Substitutions in a minibinder against a DUF952 protein

The target is a DUF952 domain-containing protein from an Actinomycetota bacterium.

Target sequence: MVEHGSDTILHCFTPEEWAQAEATGVISPPSLEAEGFVHCSTDAQIDGVLERFYADVDEVVVGEVDLHRLTYLAPDSEVRWEAPAHPDGSPNTTAEADQRFPHVYGPIPLAAVTTTRVR

Starting binder sequence: SSPEMEMRKRMYAIGFEFLRERGIELSEKEAPDLIDASVEKLKENNMEPTKENLEKFMEELLKEMLQ

Every structure and outcome here is a computed prediction, not a laboratory measurement.

Each mutant is compared with the template, the best design so far, which at first is the starting binder. Binder E28, in helix 2, only grazes target A111. What does E28→I do to target engagement?

Result: Engagement is predicted to weaken. The mutant cannot be placed reliably on the target, and so faint an original contact does not explain the loss.

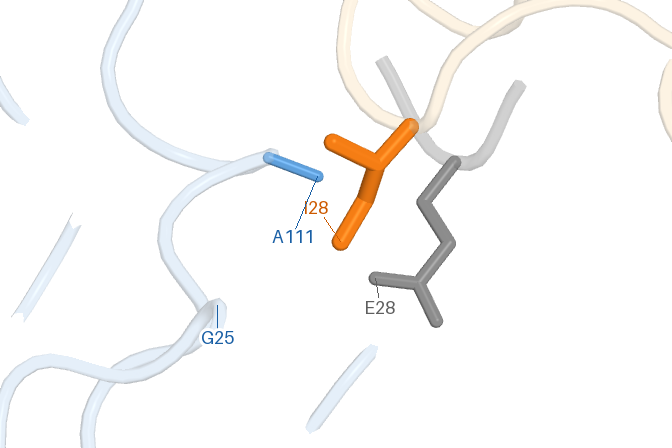
E28→I near target G25 and A111, with the old side chain gray, the new one orange and target residues blue. Only one of the repeated predictions is pictured each time, with dashes for its possible hydrogen bonds; the discussion ignores those that don't recur across predictions.

Binder D36, in helix 2, forms a salt bridge with target R69 but lies near the like charge of target D66. Does D36→W improve binding, or is it a liability?

Result: It is a severe predicted liability. No dependable bound arrangement emerges. Losing the salt bridge and adding a bulky ring probably cost more than easing the repulsion gains.

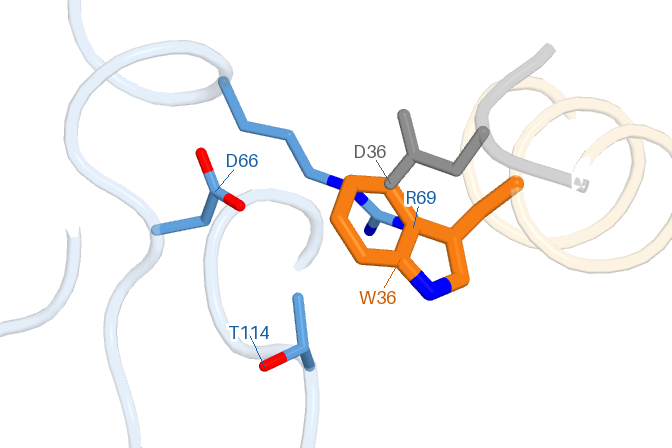
D36→W with target D66, R69 and T114.

Binder A13, in helix 1, just reaches target Y72. Does A13→E leave binding better or worse?

Result: Predicted binding is better, and this mutant becomes the template. Glutamate rests against target Y72, perhaps because its longer chain spans a gap that alanine cannot.

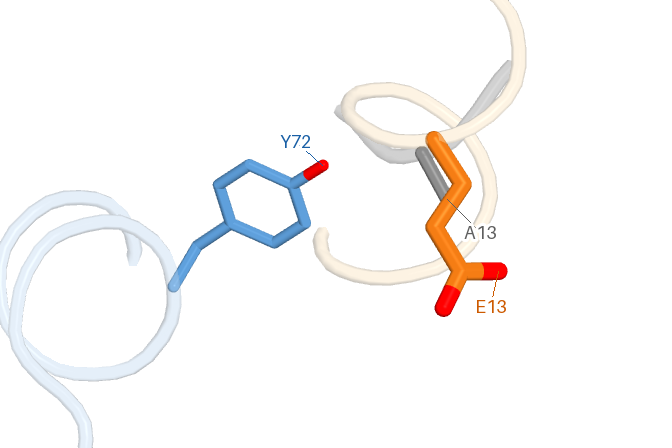
A13→E beside target Y72.

Binder P32, in helix 2, lies against target R69 and makes a backbone hydrogen bond to it. Does P32→L improve affinity?

Result: Yes, predicted affinity improves, and L32 joins E13 in the template. Leucine keeps both interactions and reaches target L73 and A111, which binder E28 now also contacts. The broader nonpolar packing seems to outweigh two losses: the salt bridge from binder R8 to target D66, and the contact of binder E13 with target Y72.

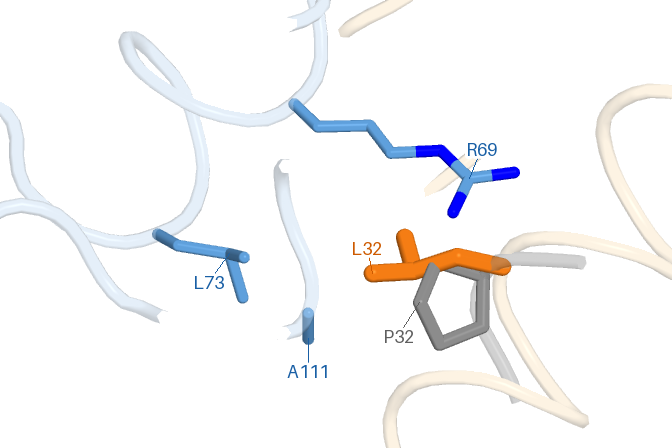
P32→L with target R69, L73 and A111.

In this template, binder D36 still pairs with target R69 near target D66. Does D36→W make this binder less sticky?

Result: Yes, it is predicted to be far less sticky. Again the binder has no reliable placement, suggesting that the added leucine cannot compensate for replacing this aspartate with tryptophan.

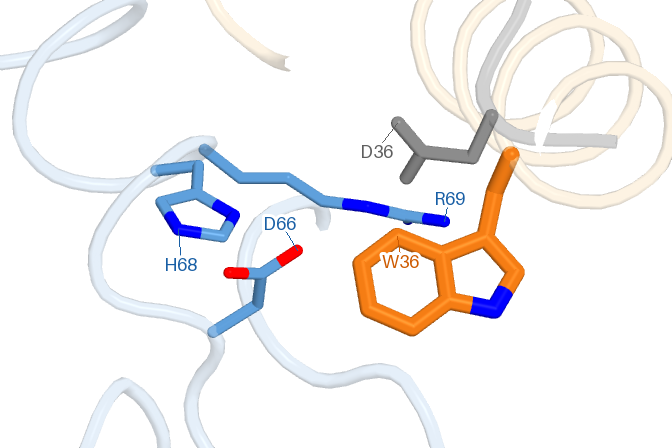
D36→W with target D66, H68 and R69.

Binder K29, in helix 2, touches target A111 and sits near the positive charge of target R69. How does K29→R affect engagement?

Result: Little change is predicted, so the template keeps K29. Arginine retains the contact and adds hydrogen bonds to the backbone of target L110 and V113. These bring no evident benefit, and the like charge near target R69 remains.

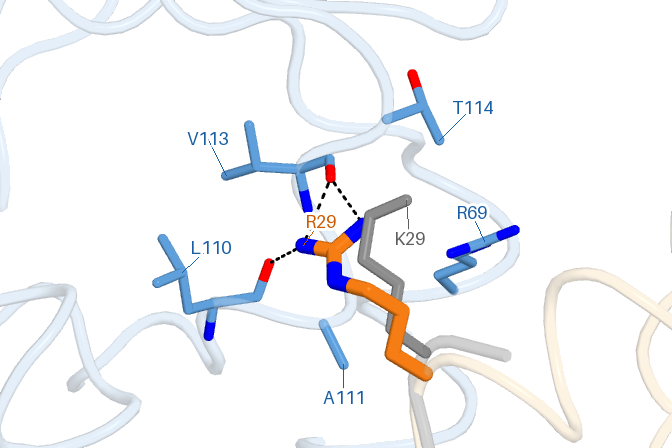
K29→R with target R69, L110, A111, V113 and T114.

Binder L32 nestles against target R69, L73 and A111. Is L32→M a help or a liability?

Result: Neither; it is predicted to be neutral, and L32 stays. Methionine keeps the backbone hydrogen bond and the packing with target R69 and L73, while trading target A111 for Y72. A flexible nonpolar chain of similar size apparently serves as well.

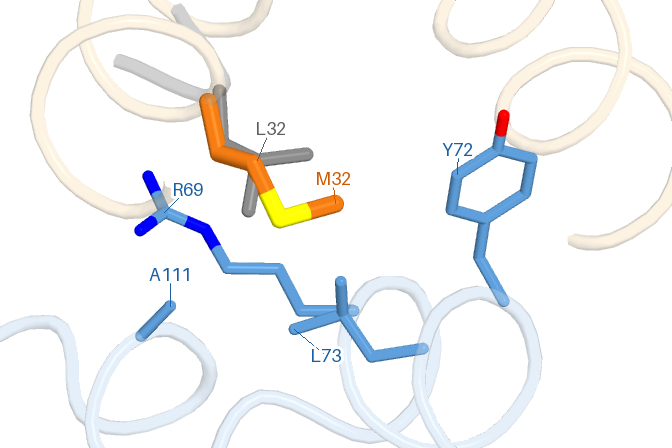
L32→M with target R69, Y72, L73 and A111.

Binder E4, in helix 1, leans on target H68. Is binding better or worse with E4→V?

Result: Modelled binding is worse. Valine scarcely reaches target H68, probably because it is shorter. Binder K29 also loses its contact with target A111, and binder L32 its backbone hydrogen bond to target R69, which suggests a shift across the interface.

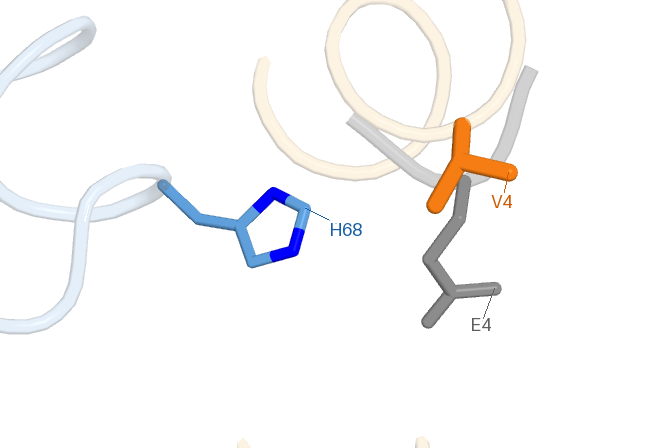
E4→V beside target H68.

Binder L32 contacts target R69, L73 and A111, with a backbone hydrogen bond to the arginine. Does L32→W raise affinity?

Result: No, predicted affinity drops sharply. Tryptophan touches target R69, Y72 and L73 but loses the hydrogen bond. Binder E28 parts from target L73, and binder K29 from target A111 and R69. The large ring may keep helix 2 from seating closely.

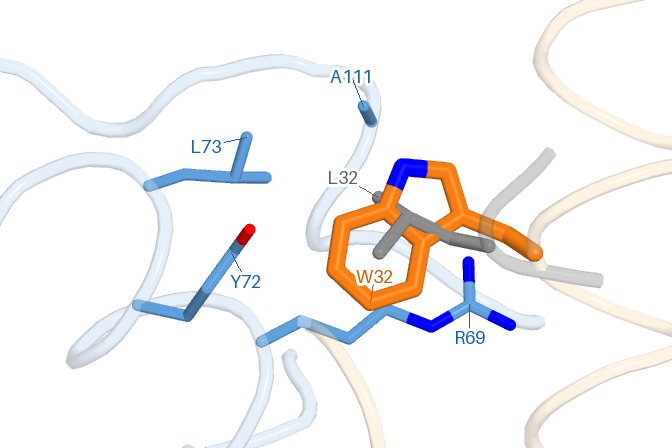
L32→W with target R69, Y72, L73 and A111.

Binder Y12, in helix 1, lies against target H68, R69 and Y72. Does the binder become less sticky with Y12→R?

Result: Yes, it is expected to be much less sticky. No trustworthy complex is found. The likely cause is the loss of a ring that contacts all three residues, perhaps compounded by a new positive charge beside target R69.

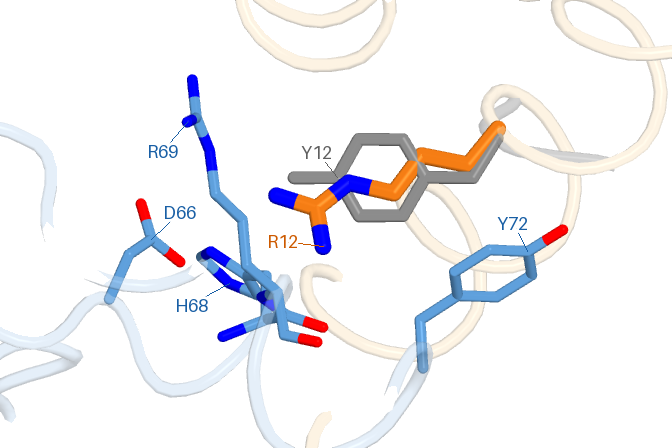
Y12→R laid onto the template's pose, with target D66, H68, R69 and Y72.

Binder K9, in helix 1, only brushes target Y72 in the template. What is the consequence of K9→Q for engagement?

Result: Stronger engagement is predicted, and Q9 joins E13 and L32 in the template. Glutamine fits against target T71 and Y72 and hydrogen bonds to the backbone of target H68 and Y72. The packing, the hydrogen bonds or the removal of a positive charge could each contribute.

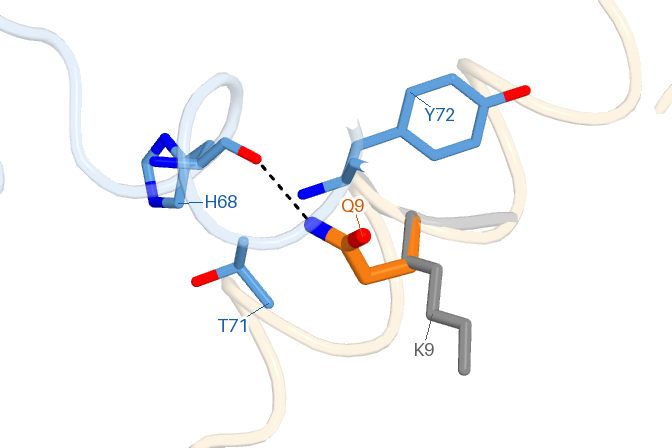
K9→Q with target H68, T71 and Y72.

Binder L32 retains its backbone hydrogen bond and its contacts with target R69, L73 and A111. Does L32→Y help binding or hinder it?

Result: It greatly hinders predicted binding. Like tryptophan, tyrosine meets target R69, Y72 and L73 without the hydrogen bond, and binder K29 loses target A111. Methionine touches the same three residues harmlessly, so rigid aromatic bulk is the likely problem.

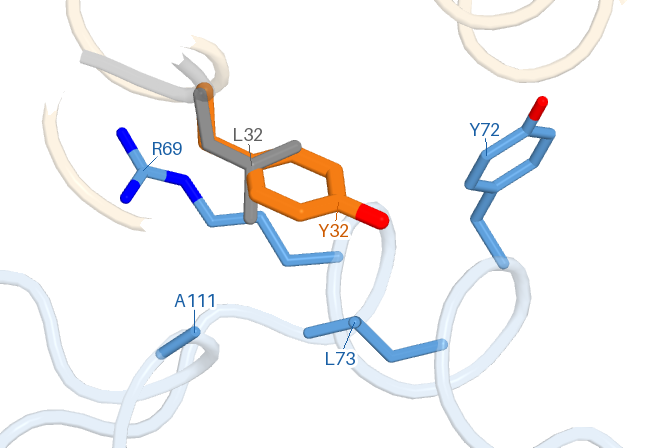
L32→Y with target R69, Y72, L73 and A111.

Binder F16, in helix 1, rests on target Y72. Does F16→H bind better or worse than the template?

Result: Neither; predicted binding is about equal, and F16 stays. Histidine keeps the contact and adds a hydrogen bond to target Y72. Either ring seems to supply adequate packing.

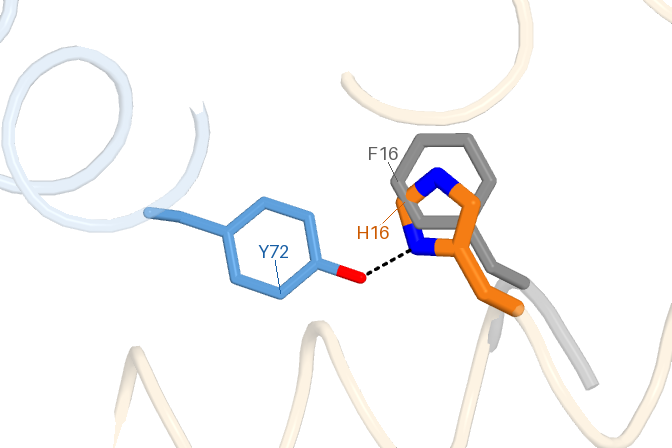
F16→H beside target Y72.

Binder Q9 touches target T71 and Y72 and hydrogen bonds to the target backbone. Does Q9→L improve affinity?

Result: No, computed affinity is steady, and Q9 stays. Leucine keeps the packing without the hydrogen bonds. This suggests that glutamine's advantage over lysine comes from packing or from being uncharged, and that the bonds are dispensable.

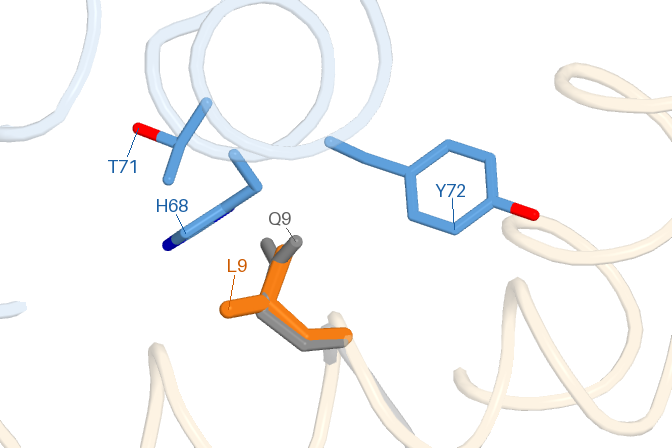
Q9→L with target H68, T71 and Y72.

Binder R8, in helix 1, lies against target H68. Does R8→S make the binder less sticky?

Result: No, it is modelled as about equally sticky, and R8 stays. Serine still touches target H68 and hydrogen bonds to it. The arginine's salt bridge to target D66 is already absent from the template, so there may be little to lose.

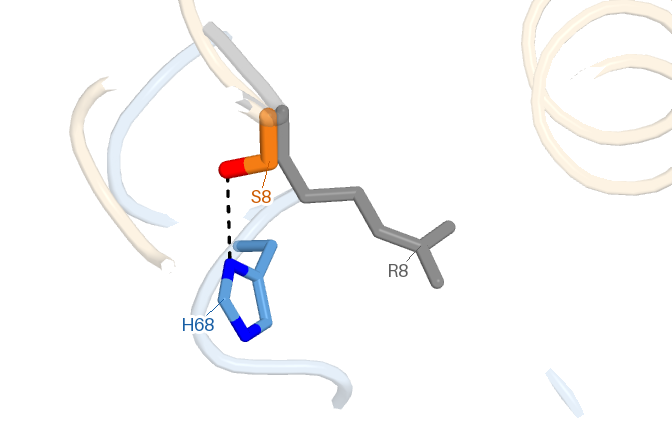
R8→S beside target H68.

Binder Y12 still spans target H68, R69 and Y72. What happens to engagement with Y12→I?

Result: Much weaker engagement is predicted, with no reliable bound structure. Since uncharged isoleucine and charged arginine both fare badly, losing tyrosine's broad ring is the likely common cause.

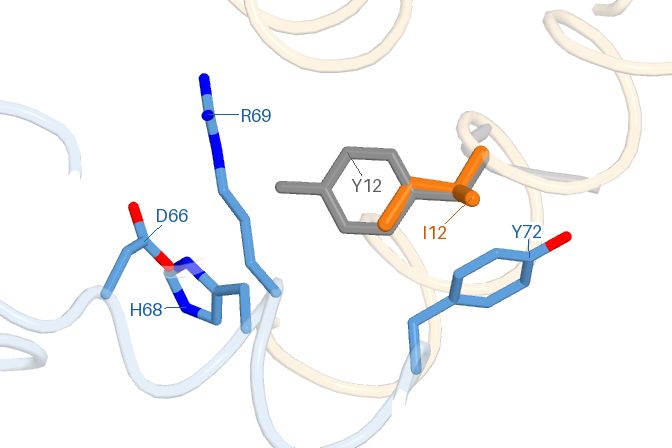
Y12→I laid onto the template's pose, with target D66, H68, R69 and Y72.

The best design carries K9→Q/A13→E/P32→L. Its modelled interface is confident, and it is predicted to bind far better than the starting binder.

Final binder sequence: SSPEMEMRQRMYEIGFEFLRERGIELSEKEALDLIDASVEKLKENNMEPTKENLEKFMEELLKEMLQ

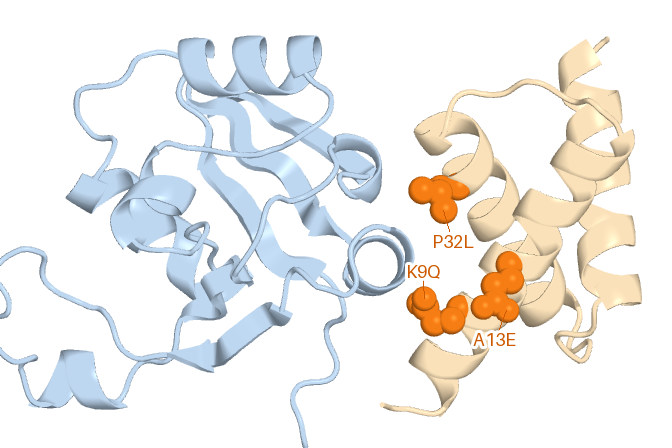
The whole final complex, with the target pale blue, the binder pale orange and side chains that differ from the start as orange spheres.

The predictions favor a binder that covers the target's helical stretch from L67 to L73 and reaches target A111. On binder helix 1, they favor tyrosine at 12, against target H68, R69 and Y72, and an uncharged glutamine or leucine at 9, against target T71 and Y72. Glutamate is preferred to valine at 4 and to alanine at 13, although E13's packing does not persist in the final complex. Position 16 accepts phenylalanine or histidine, and position 8 arginine or serine. Binder M5 contacts target L67, H68 and T71 but is untested.

On binder helix 2, the predictions favor a medium-sized nonpolar side chain at 32, leucine or methionine, against target R69 and L73. Binder D36 and the untested D33 supply negative charges that pair with target R69, while position 29 takes lysine or arginine. The substitutions to avoid most are tryptophan or tyrosine at 32, tryptophan at 36, and arginine or isoleucine at 12; isoleucine at 28 and valine at 4 also hurt. Extra hydrogen bonds alone, as at 8, 16 and 29, bring no clear gain in predicted binding.